# Binding a helix and a strand edge on RsmD

How does a small protein grip a surface where short alanine side chains lie among long, positively charged ones, beside an exposed strand edge? That is the problem at this site on the 16S rRNA (guanine(966)-N(2))-methyltransferase RsmD from Actinomycetota. All structures and binding effects here are computed rather than measured.

Target: MLRIIAGAAKGRQLATPEGRRTRPTSERAREALFSAVESEIGPWTGRRFLDLYCGSGAVGLEAVSRGAAEVHLVESDAKAAAVVRRNLQILGAVAADAHLNVMKASVYASRASGAFDVVFADPPYDTADDALAEVLLCLRRVGAIESGTLVVIERSSHDPSWSWPAGIEAISNRTYGEARFWYGRGTGEDAA

Starting 64-residue minibinder: VLRNIELDVEDPDAEENIRRALRESKGDPDDSRFYAELLSRFLRRRRRHQERQRRRRGSSSRRQ

Predicted starting complex, target first:
Amino acid sequence: MLRIIAGAAKGRQLATPEGRRTRPTSERAREALFSAVESEIGPWTGRRFLDLYCGSGAVGLEAVSRGAAEVHLVESDAKAAAVVRRNLQILGAVAADAHLNVMKASVYASRASGAFDVVFADPPYDTADDALAEVLLCLRRVGAIESGTLVVIERSSHDPSWSWPAGIEAISNRTYGEARFWYGRGTGEDAA
Amino acid sequence: VLRNIELDVEDPDAEENIRRALRESKGDPDDSRFYAELLSRFLRRRRRHQERQRRRRGSSSRRQ
Repeated sequence: MLRIIAGAAKGRQLATPEGRRTRPTSERAREALFSAVESEIGPWTGRRFLDLYCGSGAVGLEAVSRGAAEVHLVESDAKAAAVVRRNLQILGAVAADAHLNVMKASVYASRASGAFDVVFADPPYDTADDALAEVLLCLRRVGAIESGTLVVIERSSHDPSWSWPAGIEAISNRTYGEARFWYGRGTGEDAA
Repeated sequence: VLRNIELDVEDPDAEENIRRALRESKGDPDDSRFYAELLSRFLRRRRRHQERQRRRRGSSSRRQ
């Protein structure tokens, strides 16, 4: 069902939120996401990855398994955080450098420390574009998104468009079923 | 286990979110233990935060 695709934890089955159903990023979509990310960043060695609306943690934990040096998982809901904790336990020592931040994405963005190589954001599809853009701008202001940072957001494939906020330059977008991934890149020191 | 977990002690909804999860976790001891530890850490960090704020107000409470 929900499992790690590649890397040191390949094939491990992750816990999912109970009673739901819904709409986790599919295994096919996660595979395509990571293929695109790897095309942009190359090897995982030394890379820092942010999973800003992590849910079960599947995306961030995939980065852990593939060898990211440090992964931050952000999730504000305590029940979802418990699922992430279970999934960290499933990965065991492979996840030693994964960090769970039980807080809103906007709060994390205001206090994040150190630049990321990849930022992934998959907020609820009904999150307003300007709310997400403001979170990304906060990450830029604190230096978590800098020149060369790959930024990926997932939106509904039914949304008409997405426009990157200042300091993030569009690369591409790709649709996989109900999901559309938008890829952008930080453009340097235009915090002023 | 919880060493790599950060919390937002200024979130007015966080305590109730954790307490609700704890109440609703009946029958799952691993989840109940996690929520109880999370709540304990939240309350300790909030108390320290509030003490720090009282000291800050005390030292910078000069109104001109």

The binder's Asn4 and Glu6 pair with the target's strand backbone at Leu100 and Val102, while its two helices meet the target helix bearing Ala78, Lys79, Ala82, Arg85 and Arg86. Each trial mutates the incumbent, the best design so far.

## Trial 1: Val1 to Leu, Glu6 to Ser, Tyr35 to Asp

With these mutations, predicted binding drops. No reliable pose emerges, but Asp35 would put a charge where tyrosine covers target Ala78, Lys79 and Ala82, plausibly a costly burial.

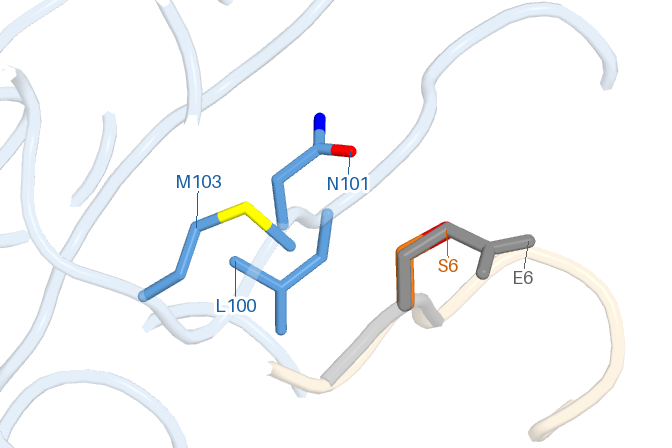
Binder Glu6 to Ser, old side chain gray and new orange, with target Leu100, Asn101 and Met103 in blue. These views use one predicted model apiece and draw its polar contacts as dashes; the description keeps to bonds found in a majority of the models.

## Trial 2: Leu7 to Phe, Glu24 to Pro, Asp31 to Ser

In the presence of these mutations, modelled binding appears diminished. The placement is uncertain, but the acids that pair with target Lys79 and Arg86 are gone, and proline may disturb the binder's first helix.

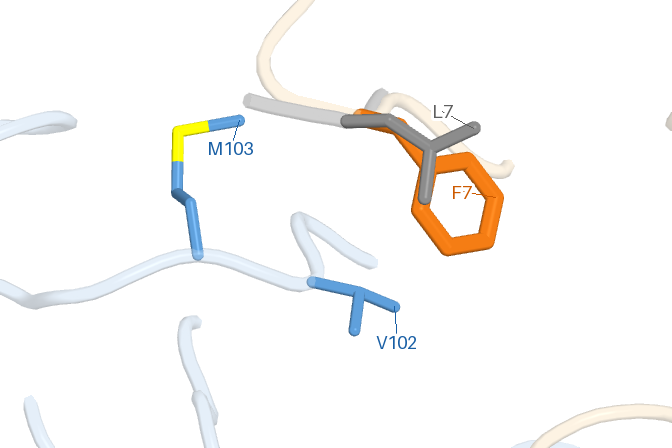
Binder Leu7 to Phe, with target Val102 and Met103.

## Trial 3: Asp30 to Glu

For the Asp30 to Glu variant, predicted binding is essentially unchanged. The longer acid turns a glancing contact with target Arg85 into a salt bridge, perhaps too exposed to pay off. The starting design remains the incumbent.

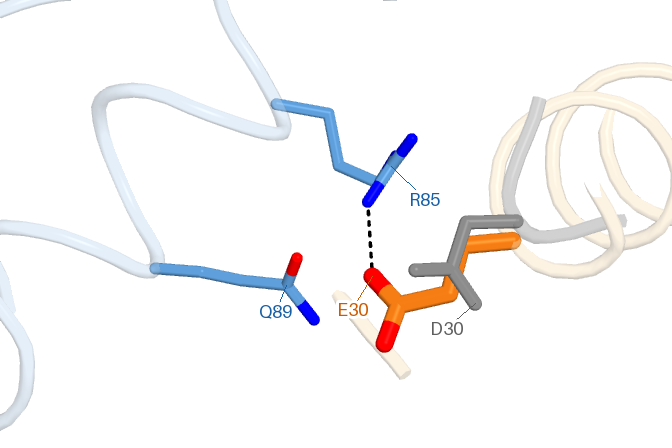
Binder Asp30 to Glu, with target Arg85 and Gln89.

## Trial 4: Leu7 to Arg, Ala21 to Asp, Tyr35 to Trp

Were the binder to take on these mutations, a large loss of binding would be expected. Without a trustworthy pose, we can only suspect that charges spoil the packing against target Val102 and Lys79, or that tryptophan crowds the target helix.

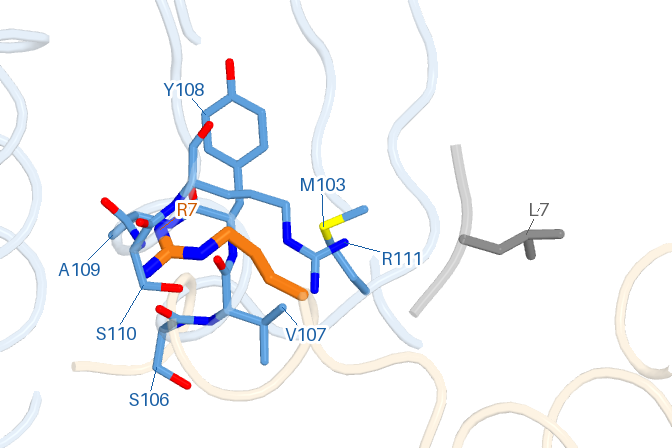
Binder Leu7 to Arg, overlaid on the earlier pose, with target Met103, Val107 and Arg111.

## Trial 5: Asp11 to Leu, Tyr35 to Gly, Leu38 to Glu

Predicted binding falls sharply with these mutations, and the docking is unresolved. Glycine would uncover target Ala78 and Ala82 and may loosen the binder's second helix, while Glu38 would bring charge near that same nonpolar patch.

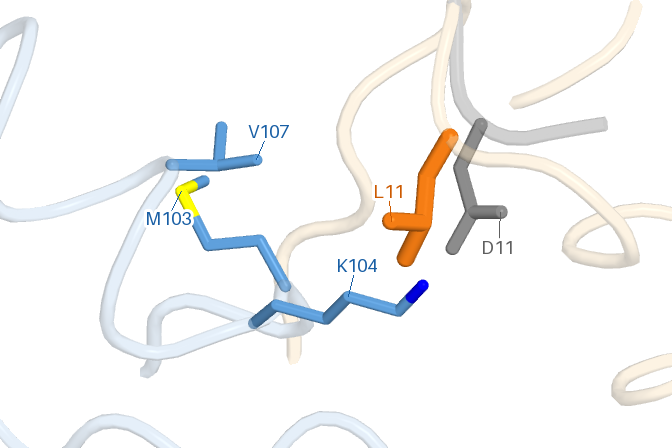
Binder Asp11 to Leu, overlaid on the earlier pose, with target Met103, Lys104 and Val107.

## Trial 6: Asp31 to Tyr

In the presence of Asp31 to Tyr, modelled binding appears enhanced. The salt bridge to target Arg86 gives way to a ring lying against Ala82 and Arg86. Binder Leu2 also settles against target Arg85, while binder Asn17 loses its hydrogen bonds to target Asp77 and Ala78. The added packing presumably outweighs the polar losses, and this becomes the incumbent.

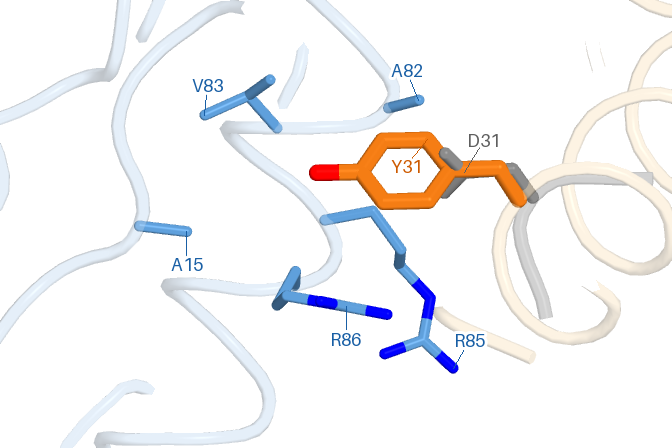
Binder Asp31 to Tyr, with target Ala82, Arg85 and Arg86.

## Trial 7: Val1 to Gly, Glu6 to Ala, Glu24 to Leu

For this variant, predicted binding deteriorates greatly. Its position is ill defined, but Leu24 cannot form the salt bridge to target Lys79, which may contribute.

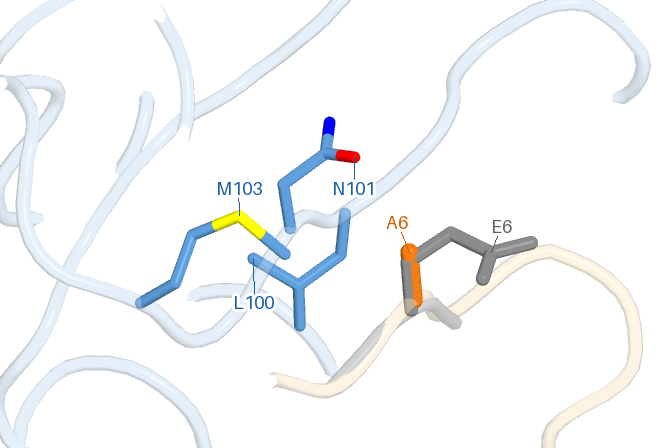
Binder Glu6 to Ala, with target Leu100, Asn101 and Met103.

## Trial 8: Leu2 to Gln, Leu7 to Gly, Phe34 to Trp

Were these mutations adopted, the predicted result would be much weaker binding. The model finds no dependable arrangement. Glycine removes the side chain touching target Val102 and may slacken the binder's strand, and tryptophan may overfill phenylalanine's place against target Ala81, Ala82 and Arg85.

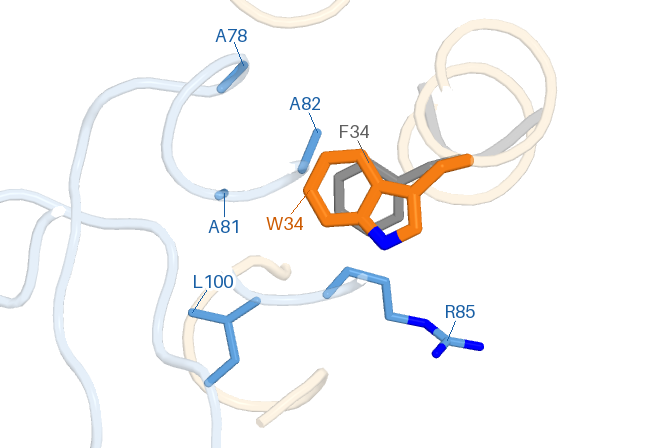
Binder Phe34 to Trp, overlaid on the earlier pose, with target Ala81, Ala82 and Arg85.

## Trial 9: Val1 to Gln, Glu24 to Gln, Tyr31 to Arg

With these mutations, binding drops, per the model. The geometry is uncertain, but electrostatics suggests a reason: the binder loses the acid facing target Lys79 and gains a positive charge near target Arg86.

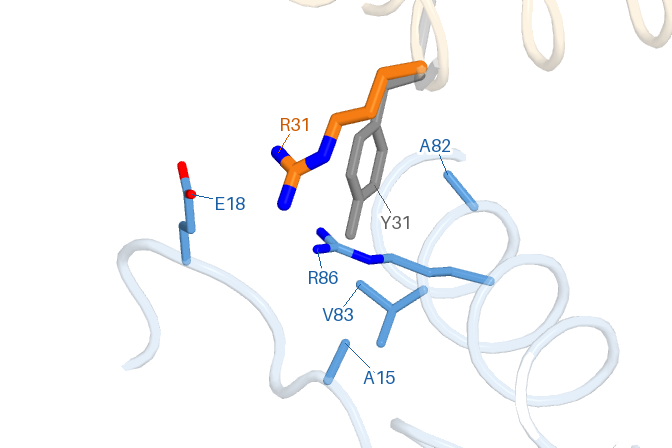
Binder Tyr31 to Arg, with target Glu18, Ala82 and Arg86.

## Trial 10: Tyr31 to Asp, Tyr35 to Leu, Gln64 to Arg

In the presence of these mutations, computed binding appears greatly enhanced, and all three are carried forward. Asp31 rests against target Arg86 and restores that salt bridge. Leu35 covers target Ala78 and Ala82 without tyrosine's contact to Lys79. Binder Asn17 recovers its hydrogen bonds and Ile18 reaches target Ala78, although binder Glu24 and Phe34 lose some packing.

Arg64 makes no lasting contact, and Asp31 alone would simply restore the starting design. A better fit of leucine over the alanines is therefore the likeliest explanation, though that mutation is not isolated.

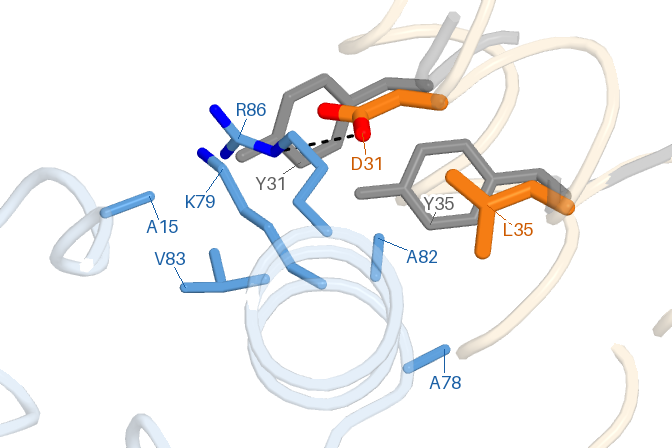
Binder Tyr31 to Asp and Tyr35 to Leu, with target Ala78, Lys79, Ala82 and Arg86.

## Trial 11: Ile5 to Val, Asp28 to Asn, Asp30 to Glu

For this variant, predicted binding improves, making it the incumbent. Val5 keeps isoleucine's contact with target Leu100, Asn28 still only grazes Arg86, and Glu30 now brushes Arg86 and Gln89. Elsewhere, the backbone of binder Val1 gains a hydrogen bond to target Arg85, and binder Asp31 and Phe34 reach target Ala82 and Ala81 respectively, while binder Asn17 releases target Asp77. This suggests a subtle reseating that no single mutation can claim.

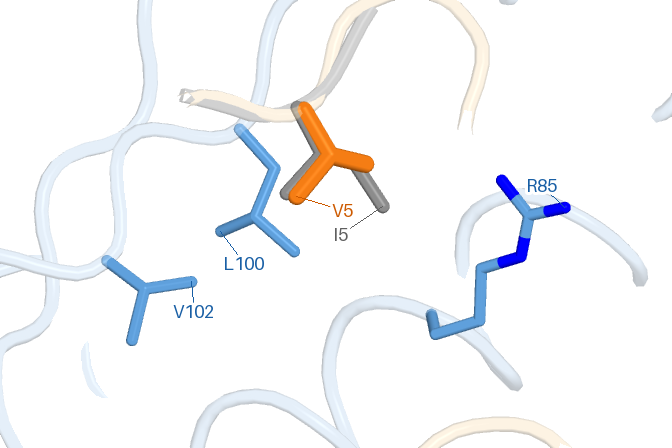
Binder Ile5 to Val, with target Arg85, Leu100 and Val102.

## Trial 12: Glu6 to Thr, His49 to Trp, Arg56 to Thr

Were the binder to take on these mutations, no real change in binding would be expected, so the incumbent stays. Thr6 preserves the backbone pairing with target Leu100 and Val102 and adds contact with Met103. Binder positions 49 and 56 engage nothing consistently, before or after.

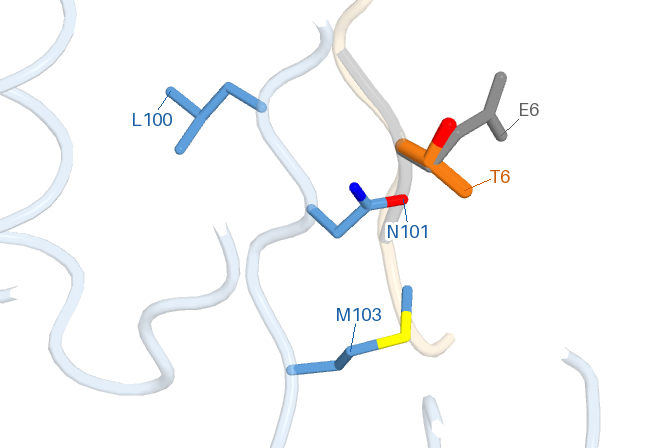
Binder Glu6 to Thr, with target Leu100, Asn101 and Met103.

## Trial 13: Asn4 to Ile, Glu6 to Val, Ala21 to Ser

With these mutations, predicted binding drops steeply. Isoleucine cannot make asparagine's side-chain hydrogen bonds to the backbone of target Ala96 and Ala98, and binder positions 4 and 6 both lose their strand pairing. The binder shifts so that its Arg3 pairs with target Leu100, and its Asp8 loses the salt bridge to target Arg111. The new contacts, including a hydrogen bond from Ser21 to the backbone of target Lys79, apparently cannot offset the slipped register.

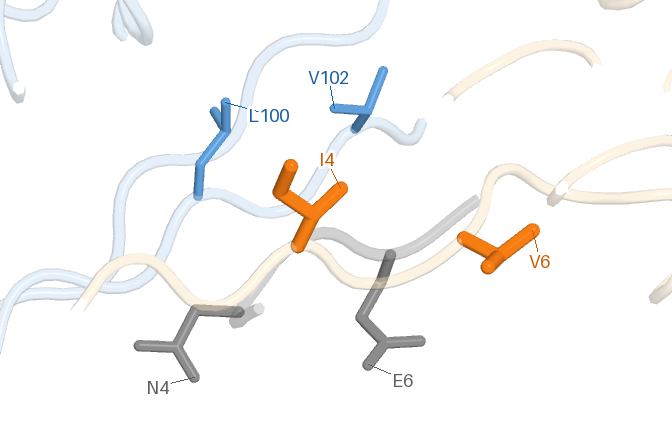
Binder Asn4 to Ile and Glu6 to Val, with the old binder overlaid on the new pose beside target Leu100 and Val102.

## Trial 14: Val1 to Leu, Glu6 to Thr, Ser60 to Pro

In the presence of these mutations, modelled binding appears unaffected, and none is kept. Leu1 and Thr6 retain the backbone hydrogen bonds, and Pro60 finds no stable partner. Thr6 again touches target Met103, while binder Phe34 loses target Ala81.

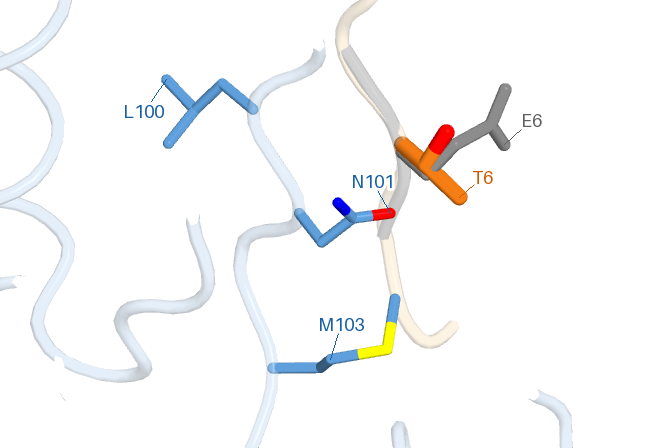
Binder Glu6 to Thr, with target Leu100, Asn101 and Met103.

## Trial 15: Glu6 to Thr

For Glu6 to Thr alone, predicted binding persists about unchanged, and the incumbent stands. The strand pairing survives, and the added contact with target Met103 seems worth little.

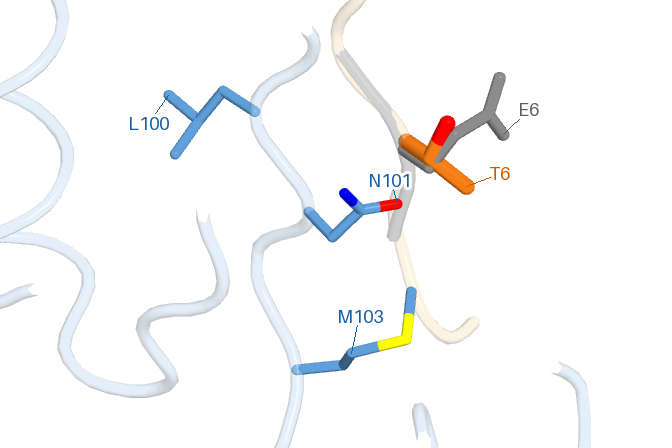
Binder Glu6 to Thr, with target Leu100, Asn101 and Met103.

## Trial 16: Asn17 to Phe, Ala21 to Gly, Asp31 to Glu

Were these mutations adopted, the computed result would be a large loss of binding. Phe17 forfeits the hydrogen bond to the backbone of target Ala78, and Gly21 lacks the methyl that nestles against Ala78 and Lys79. Glu31 keeps the salt bridge to target Arg86 but no longer lies along that side chain. A looser grip by the first helix is a plausible cause.

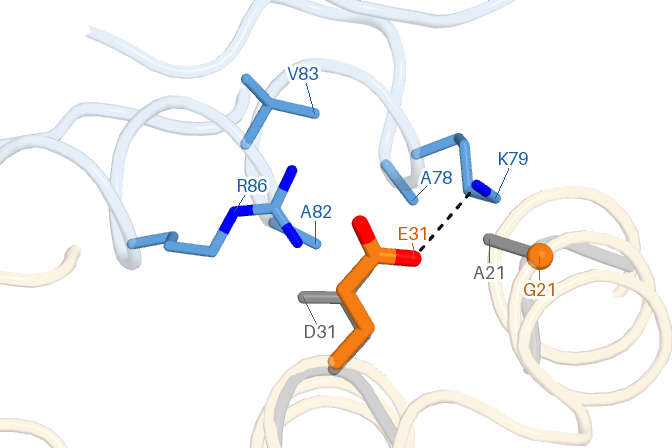
Binder Asp31 to Glu and Ala21 to Gly, with target Ala78, Lys79, Ala82 and Arg86.

## Trial 17: Val1 to Leu

With Val1 to Leu, binding holds steady, per the model. The hydrogen bond to target Arg85 uses the binder's backbone, which probably explains why either side chain serves.

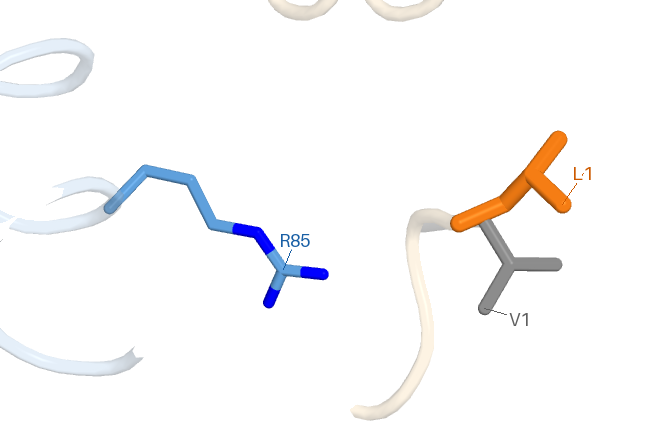
Binder Val1 to Leu, with target Arg85.

## What this target wants from a binder

The best design comes from trial 11 and is predicted to bind far better than the start. It carries Ile5 to Val, Asp28 to Asn, Asp30 to Glu, Tyr35 to Leu and Gln64 to Arg.

Final design: VLRNVELDVEDPDAEENIRRALRESKGNPEDSRFLAELLSRFLRRRRRHQERQRRRRGSSSRRR

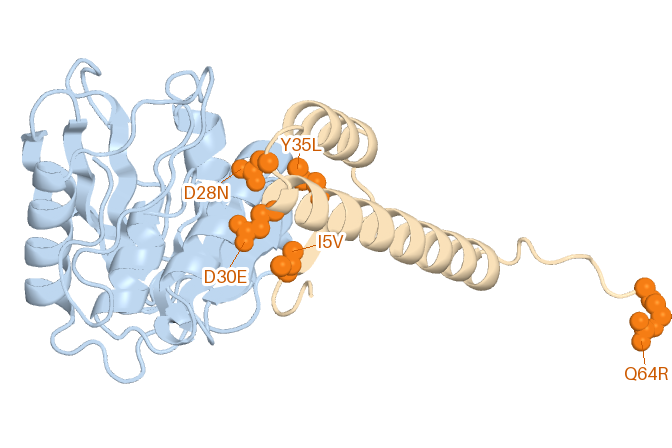
The final complex, target pale blue and binder pale orange, with side chains that differ from the start as orange spheres.

The predictions favor a binder strand held in register along target Leu100 and Val102, with Asn4 bonding to the target backbone, aliphatic residues at positions 5 and 7, and Asp8 facing target Arg111. Binder position 6 works mainly through its backbone and accepts glutamate or threonine.

Over the target's alanines, they favor close nonpolar packing from binder Ile18, Ala21, Phe34 and Leu35, with Asn17 supplying a hydrogen bond. At the rim, binder Glu24 and Asp31 complement target Lys79 and Arg86, although tyrosine at 31 outperforms aspartate when Tyr35 is present.

What to avoid is less certain, because every predicted loss involves several mutations. The models disfavor designs that put glycine or charge at nonpolar packing positions, remove the acid facing target Lys79, or replace the hydrogen-bonding asparagines with hydrophobic side chains.